# Reshaping a nanobody interface against an insect mitochondrial protein

The target is the mitochondrial UPF0551 protein C8orf38 from *Lygus hesperus*, and the sequence used here may be only one domain of it. The binding site is a helical face with neighbouring loops, and the binder is a 112-residue nanobody. All structures and binding effects described here are computed, not measured.

Target sequence: MILLRNFHLVPSRTCRSFSARSSPSPADYCINLVKQYDYENFLCTLLLPGNLRRAAFCIRAFNIEVSLIGDKITEENIGLMRYKWWNEALGGIYNEKSALKHPVVLELNKVIKEHKLLKRQFTRLITARSNSIPKTGFKTMTDMEAYAEESTSPVYYLILQAAGTNVLNVPTYL

Starting nanobody: EVQLVESGGGLVQAGGSLRLSCVASGIDLEEDIDAWYRQPPGNERDWVATIWNKKTKYADSVKGRFTVSRDNAKNTLYLQMNSLEPEDTATYYCWDDFGDIWGQGTLVTVSS

The predicted pose of the binder on its target:
């Protein structure tokens, strides 16, 4: 797992120990993306139970893909088109018409259906970032607080929804 | 292997036309965002055109003269360049968003 531990020393997206021609599964793609861009949450997510862990990696990978649009795009028109792309990808999933081969989209399609995740929370993550193009400053504390809420809270709401809020399902009968 | 290969560049006189092709392998262009960029000699790489589905956008310097299109059956991105000017002289690159991958480029030279 060397390439998953040190992105600065191993720029390839493929692991050394297997064929360089193999593409990672959608689930592995999501794990690698979280490990590369959000290592602290990668470690925390490993502690979750298996089914919830898969969902959490997928949700966090989606958030990373959307968050990186503003950081990596020098052309505003391409950035806006990427946000529209993600909105239409979500629309395809929720309308059961997804044919996209993007690994995060493939994984989302499974995770959303299994856990009945709310589309609105994914849309909030996209809108929070698309509304920030091209400006980077906040005029008021209220604007900064709104951005922080809309760019962060939907991730936690989706993960809690995937858990079914079942942290309260400790047996209370008997 | 994911790969983009440009072709169709060459020498053309001002007012002429060229059609560039970008063939993708190892990745499907359908439903993805694809773009053409160009790098004039001694200058930085500039955005030219973008396509997603049937939606297109163009740099002001090429609007009305260049047309981007995609043939999903051939997994190929095209750039039709008409009314070429000497200022269009550059190496042209195709780019795919999902793969974050560039082609090797094809040189277009427009002579007076």
């Amino acid at each position: 797992m060397i390439l998953l531990r040190n992105f600065h020393l191993v720029p390839s997206r493929t692991c050394r120990s297997f064929s360089a021609r193999s593409s990672p599964s959608p689930a592995d793609y999501c794990i690698n993306l979280v490990k590369q861009y959000d290592y602290e949450n990668f470690l925390c997510t490993l502690l979750l139970p298996g089914n919830l862990r898969r969902a959490a990696f997928c949700i966090r990978a989606f958030n990373i893909e959307v968050s990186l649009i503003g950081d990596k795009i020098t052309e505003e028109n391409i950035g806006l088109m990427r946000y529209k792309w993600w909105n239409e990808a979500l629309g395809g999933i929720y309308n059961e018409k997804s044919a996209l081969k993007h690994p995060v989209v493939l994984e989302l399609n499974k995770v959303i259906k299994e856990h009945k995740l709310l589309k609105r929370q994914f849309t909030r993550l996209i809108t929070a970032r698309s509304n920030s193009i091209p400006k980077t400053g906040f005029k008021t504390m209220t604007d900064m607080e709104a951005y922080a809420e809309e760019s962060t809270s939907p991730v936690y709401y989706l993960i809690l929804q995937a858990a079914g809020t079942n942290v309260l399902n400790v047996p209370t009968y008997l | 292997e994911v790969q983009l290969v440009e072709s169709g560049g060459g020498l053309v006189q001002a007012g002429g036309s060229l059609r560039l092709s970008c063939v993708a392998s190892g990745i499907d262009l359908e439903e993805d965002i694809d773009a053409w960029y160009r790098q004039p000699p001694g200058n930085e790489r500039d955005w030219v055109a973008t396509i997603w589905n049937k939606k297109t956008k163009y740099a002001d310097s090429v609007k009305g003269r260049f047309t981007v299109s995609r043939d999903n059956a051939k997994n190929t991105l095209y750039l039709q360049m008409n009314s070429l000017e000497p200022e269009d002289t550059a190496t042209y690159y195709c780019w795919d968003d999902f793969g974050d991958i560039w082609g090797q480029g094809t040189l277009v030279t427009v002579s007076s």

Numbering is sequential along each chain and follows no antibody scheme. The target's helix presents hydrophobic Ile78, Met81 and Trp85 among polar Asn77 and charged Arg82, Lys84 and Glu88. A nearby loop carries Leu100, Lys101 and His102. The nanobody meets this surface with part of its framework and all three binding loops, CDR1 to CDR3. Each step makes one swap in the best design so far and is judged against that design.

## CDR1 and CDR2 on the helical face

Step 1 makes the swap W52F in CDR2, and the design ranks worse. The binder's Trp52 rests against target Met81, Lys84, Trp85 and Glu88, whereas the phenylalanine variant cannot be placed reliably. The smaller ring probably covers too little of this surface, and tryptophan stays.

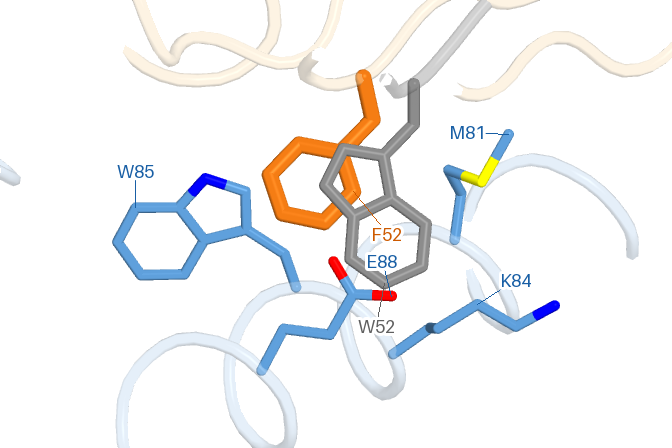
W52F beside target Met81, Lys84, Trp85 and Glu88, with the old side chain in gray, the new one in orange and target residues in blue. The close-ups each come from a single predicted structure, whose polar contacts are dashed; the description keeps to bonds found in a majority of the models.

Step 2, I33W in CDR1, ranks lower and is dropped. The binder's Ile33 nestles against target Met81, Arg82 and Trp85. With tryptophan there, no dependable binding arrangement emerges, which suggests that the space does not suit so bulky a side chain.

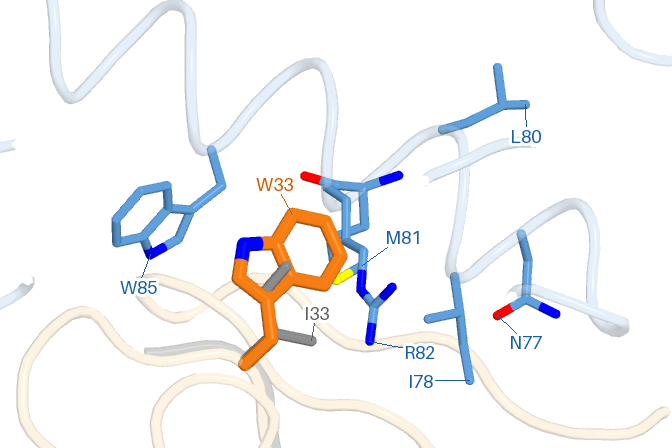
I33W laid onto the earlier design's pose, near target Ile78, Met81, Arg82 and Trp85.

In step 3, K55Y in CDR2 makes predicted binding stronger. The binder's Lys55 forms a salt bridge with target Glu88. Tyrosine hydrogen-bonds to that glutamate instead and also lies against target Lys84, as the nanobody shifts position. An aromatic ring can cover the hydrocarbon stem of a lysine, which may explain the gain. K55Y is carried forward.

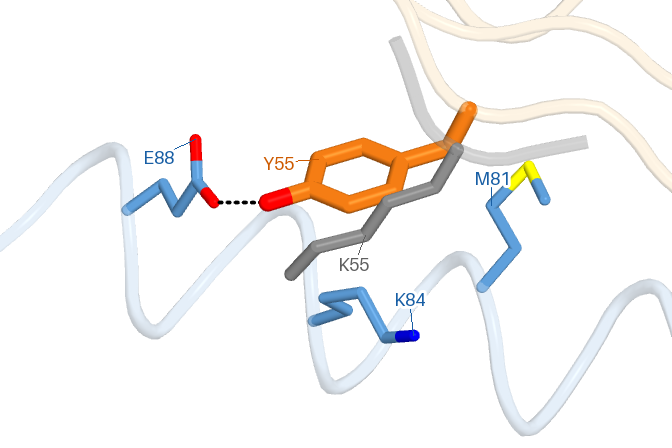
K55Y with target Met81, Lys84 and Glu88.

Step 4 tries I33L, which ranks far worse. Isoleucine touches target Met81, Arg82 and Trp85, but the leucine variant finds no convincing placement. The two side chains are equal in size and branch at different carbons, so shape appears to matter here. Ile33 remains.

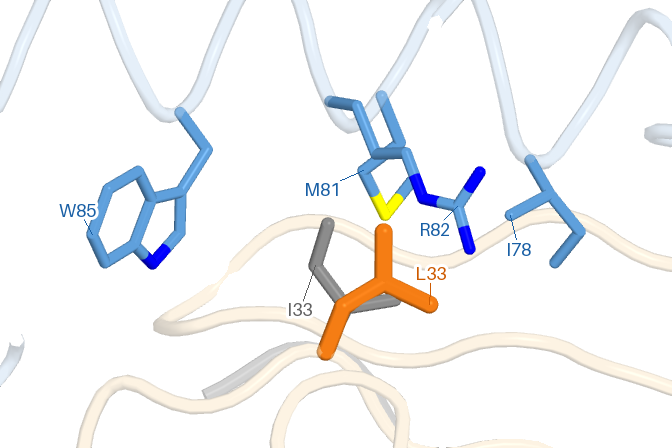
I33L laid onto the earlier design's pose, with target Ile78, Met81, Arg82 and Trp85.

With T50N in CDR2, step 5, predicted affinity rises. Like threonine, the binder's new Asn50 contacts target Ile78 and Met81, but it adds a hydrogen bond to the backbone of target Asn77. Its amide extends farther than threonine's hydroxyl, plausibly just enough to reach that partner. The swap is kept.

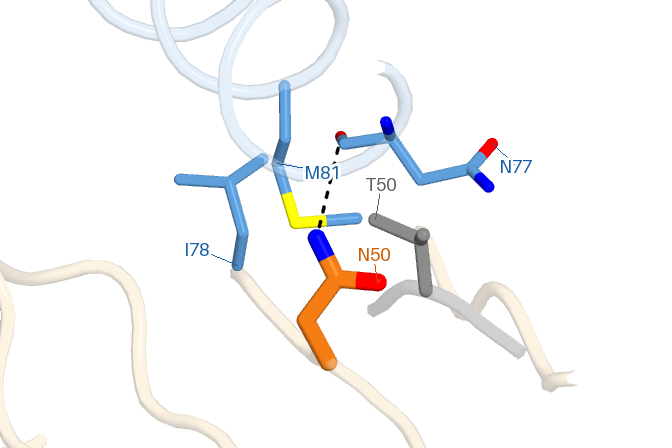
T50N beside target Asn77, Ile78 and Met81.

Step 6 introduces N53R, also in CDR2, and the design ranks higher. The binder's Asn53 only grazes target Glu88, while arginine forms a salt bridge with it. Greater length and a complementary charge are the likely advantages, and Arg53 joins the best design so far.

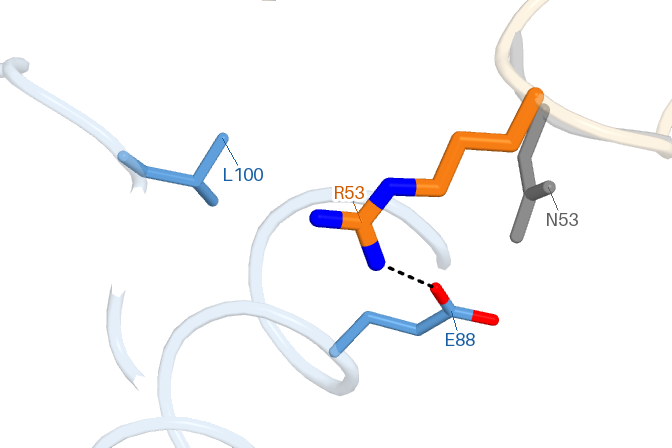
N53R with target Glu88 and Leu100.

Step 7 repeats I33L in this updated design, and predicted binding is far weaker. Leucine keeps isoleucine's contact with target Met81 but loses Arg82 and Trp85, and the nanobody moves. Although binder Tyr55 now reaches Met81, binder Asn50 loses it, and binder Glu31 parts from target Lys101. A small change of shape seems to disturb the wider interface, and the swap is discarded.

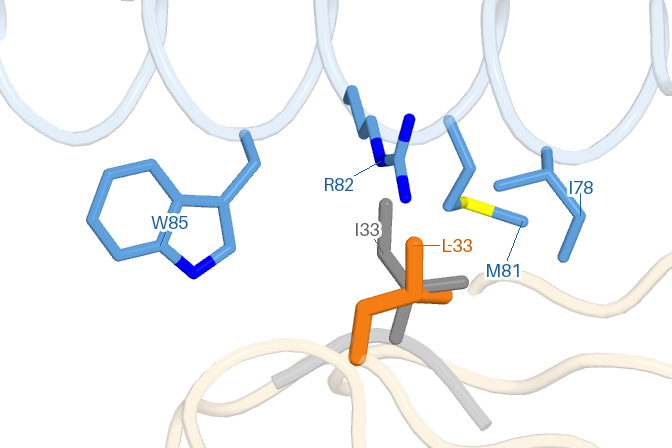
I33L among target Ile78, Met81, Arg82 and Trp85.

## CDR1 side chains and the surface around target Glu88

Step 8, E30D in CDR1, leaves the ranking about the same. Neither glutamate nor the shorter aspartate holds a lasting contact with the target, and the negative charge is preserved. The best design so far retains Glu30.

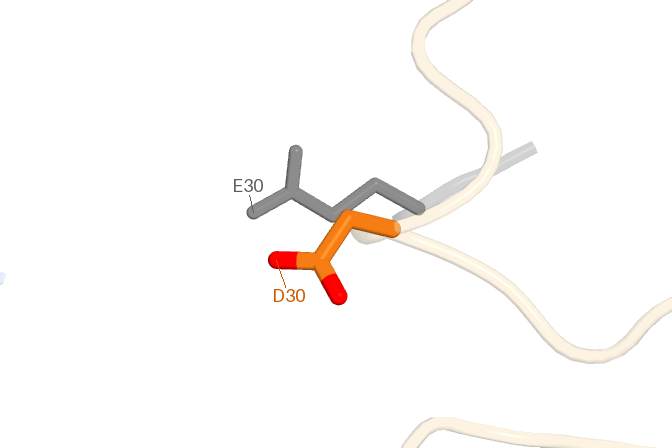
E30D, with no target residue close enough to be drawn.

In step 9, Y55W leaves predicted affinity essentially unchanged. Tryptophan lies against target Lys84 and Glu88 as tyrosine does, although the nanobody shifts and the hydrogen bond to Glu88 disappears. That bond may be dispensable when a larger ring supplies enough surface. With no clear gain, Tyr55 stays.

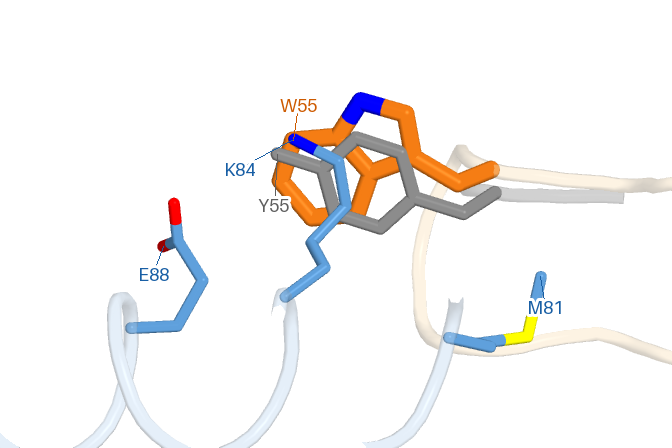
Y55W beside target Met81, Lys84 and Glu88.

Step 10 makes W52N, and the variant is predicted to bind far more weakly. The binder's Trp52 spans target Met81, Trp85 and Glu88 at this stage, and asparagine yields no trustworthy model of the complex. A small polar amide presumably cannot replace that broad, largely nonpolar surface. The swap is rejected.

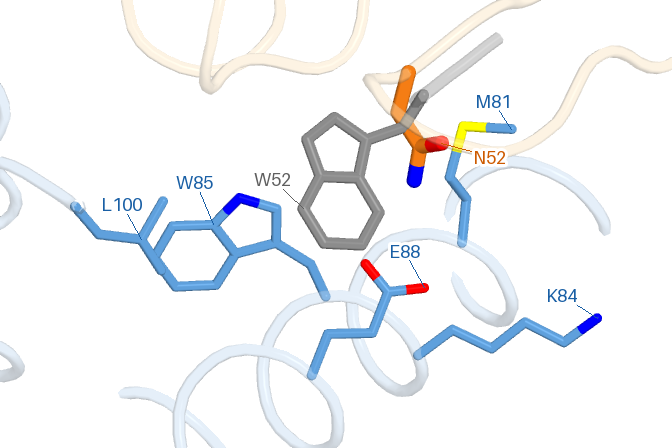
W52N with target Met81, Lys84, Trp85, Glu88 and Leu100.

Step 11, D34T in CDR1, ranks better and is carried forward. Neither aspartate nor threonine engages the target consistently, so the contacts do not explain the gain. Removing a charge next to binder Ile33 might help the loop settle, but this is conjecture.

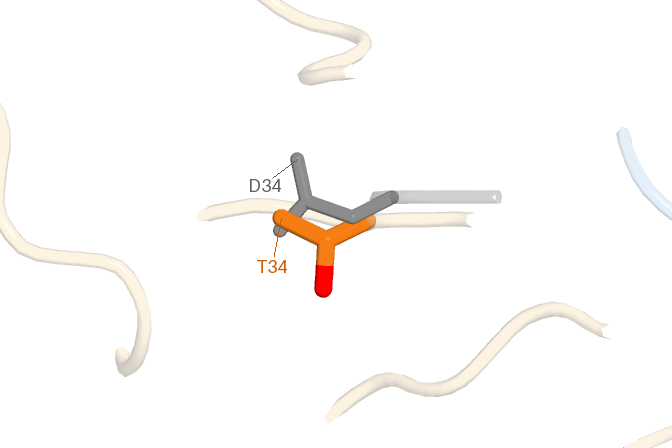
D34T, with no target residue near enough to be shown.

Step 12 returns to E30D, and the design ranks higher. Where glutamate has no stable contact, aspartate just brushes target Leu100. Elsewhere, binder Tyr55 gains contact with target Met81, and binder Ile33 loses target Trp85. These changes offer no clear explanation. The swap was neutral before D34T, so its effect may depend on the rest of the loop. Asp30 is kept.

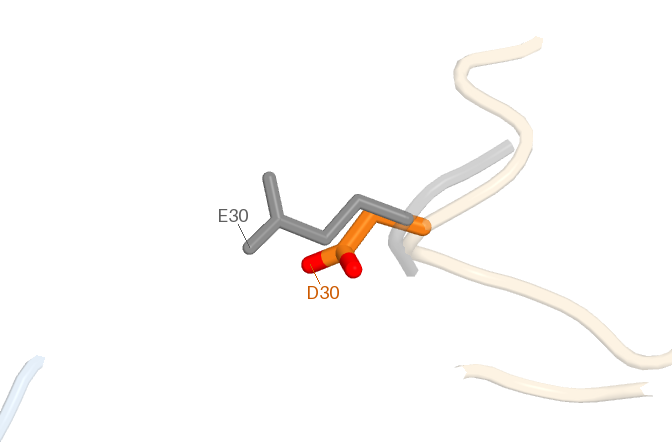
E30D, with no target residue within drawing range.

With E31L in step 13, predicted affinity falls sharply. Both residues touch target Leu100 and Lys101 and hydrogen-bond through their own backbone to target Trp85, but leucine lacks glutamate's hydrogen bond to the Lys101 backbone. The nanobody also shifts. Its Ile33 regains target Trp85, while its Asp32 loses a salt bridge to target Arg82, its Trp52 leaves Leu100 and its Tyr55 leaves Met81. Glu31, which is retained, may act as a polar anchor that orients the binder.

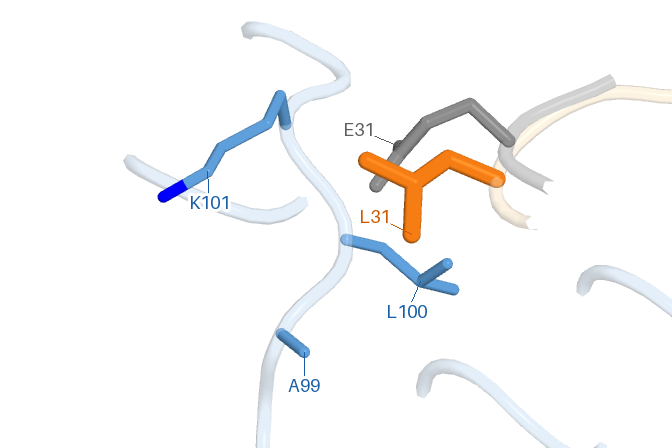
E31L beside target Ala99, Leu100 and Lys101.

## The contacts surrounding target Met81

Step 14, Y55K, restores the starting residue and ranks far lower. Lysine touches target Lys84 and forms a salt bridge with Glu88, but it lacks tyrosine's close fit against Met81 and Glu88. The binder gains a salt bridge from Asp28 to target Lys101, plus contacts from Ile33 to target Trp85 and from Trp52 to target Lys84. However, its Glu31 releases Lys101, and its Asp32 loses the salt bridge to target Arg82. As in step 3, charge pairing seems a poor substitute for a large ring, and Tyr55 stays.

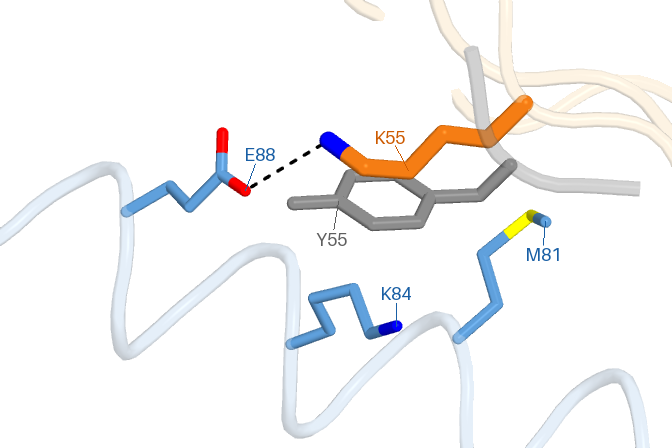
Y55K with target Met81, Lys84 and Glu88.

In step 15, W52V makes predicted binding much weaker. The binder's Trp52 now contacts target Met81, Trp85, Glu88 and Leu100, whereas the valine variant has no well-defined position on the target and is dropped. Taken with phenylalanine and asparagine, this suggests that the site needs tryptophan's breadth as well as its hydrophobicity.

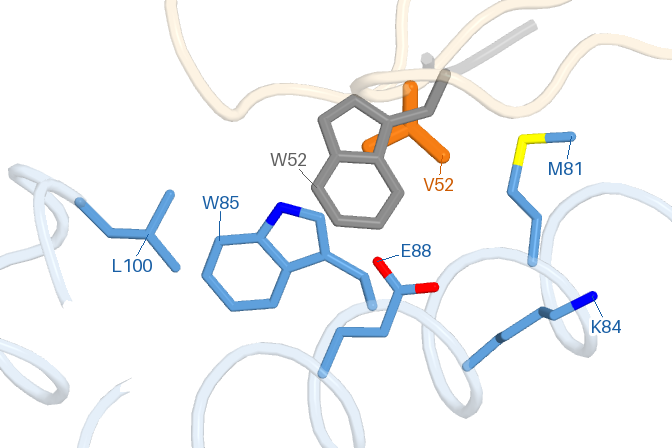
W52V among target Met81, Lys84, Trp85, Glu88 and Leu100.

Step 16 tests I33T, which ranks far worse. Isoleucine sits against target Met81 and Arg82, and with threonine the complex cannot be modelled with confidence. Threonine branches at the same carbon but is smaller and polar, so the position appears to need both isoleucine's shape and its nonpolar bulk. Ile33 is retained.

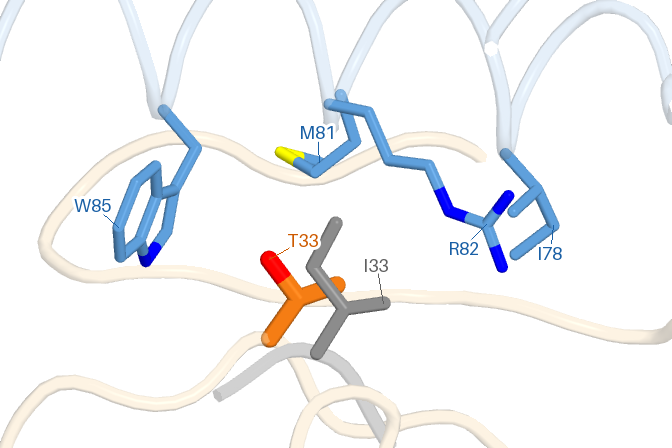
I33T beside target Ile78, Met81, Arg82 and Trp85.

After N50W in step 17, the nanobody is predicted to bind much more weakly. Its Asn50 fits against target Ile78 and Met81 while bonding to the Asn77 backbone, and tryptophan gives no reliable bound arrangement. A space that accepts threonine or asparagine is probably too tight for a double ring. The swap is set aside.

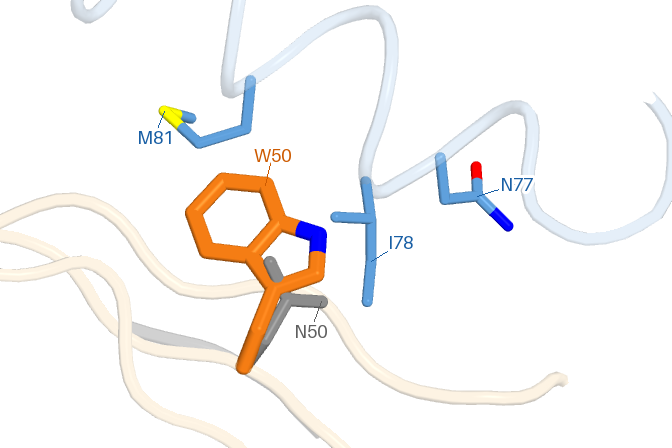
N50W with target Asn77, Ile78 and Met81.

Step 18 makes Y55H, and predicted affinity falls steeply. Histidine keeps tyrosine's contact with target Lys84 but loses Met81 and Glu88, including the hydrogen bond. As the nanobody shifts, its Ile33, Trp52 and Asp97 gain close contacts with target Trp85, Lys84 and Arg82, respectively. Meanwhile, its Glu31 lets go of target Lys101, and its Asp32 loses the salt bridge to Arg82. Histidine's ring may be too small and polar to do what tyrosine or tryptophan does here, and Tyr55 remains.

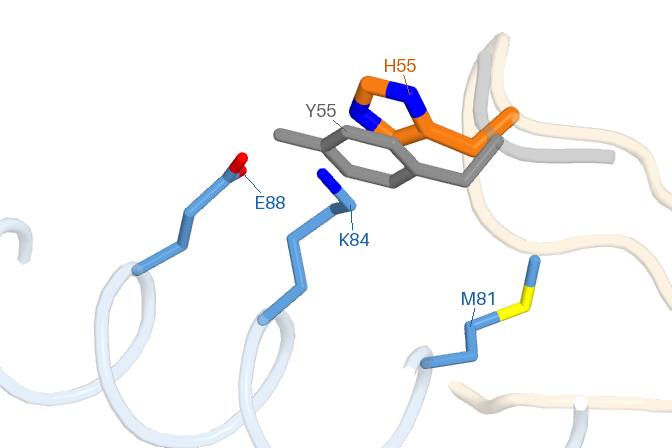
Y55H beside target Met81, Lys84 and Glu88.

## The whole interface

The best design overall carries E30D, D34T, T50N, N53R and K55Y. It ranks far better than the starting nanobody, and its interface is predicted with confidence.

Final nanobody: EVQLVESGGGLVQAGGSLRLSCVASGIDLDEDITAWYRQPPGNERDWVANIWRKYTKYADSVKGRFTVSRDNAKNTLYLQMNSLEPEDTATYYCWDDFGDIWGQGTLVTVSS

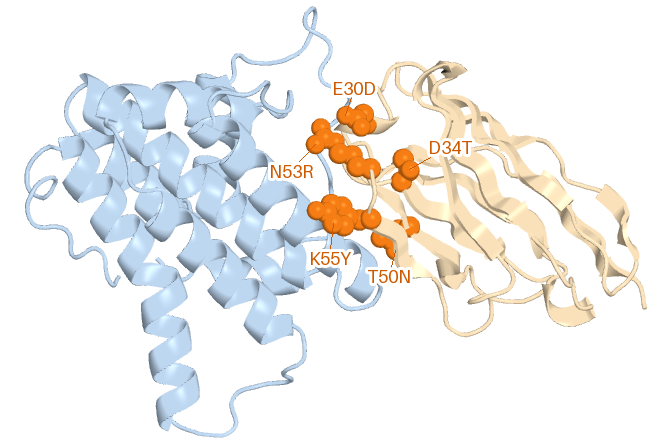
The whole final complex, with the target in pale blue, the binder in pale orange and side chains that differ from the start as orange spheres.

The predictions favor a binder that covers the helix around target Met81 with closely fitted side chains. Binder position 52 prefers the broad ring of tryptophan, and position 33 prefers isoleucine to every alternative tried. Position 55 does best with a large aromatic residue against target Lys84 and Glu88, with tyrosine and tryptophan ranking about equally.

Around this centre, the favored binder residues are polar: Asn50 for the backbone of target Asn77, Arg53 for the charge of target Glu88, and Glu31 for the backbone of target Lys101. Thr34 is also favored, as is Asp30 alongside it, though neither has a clear explanation in direct contacts.

Other binder residues complete the modelled interface, but their preferences are untested. Asp32 and Asp97 form salt bridges with target Arg82, and Tyr37 and Trp95 cover target Ile78. Trp47 meets target Glu75 and Asn77, while Phe98 lies against target Arg82, Trp85 and His102.

The predictions argue against shrinking binder Trp52, changing the shape or polarity of Ile33, crowding position 50, replacing Glu31 with a nonpolar residue such as leucine, or placing lysine or histidine at position 55.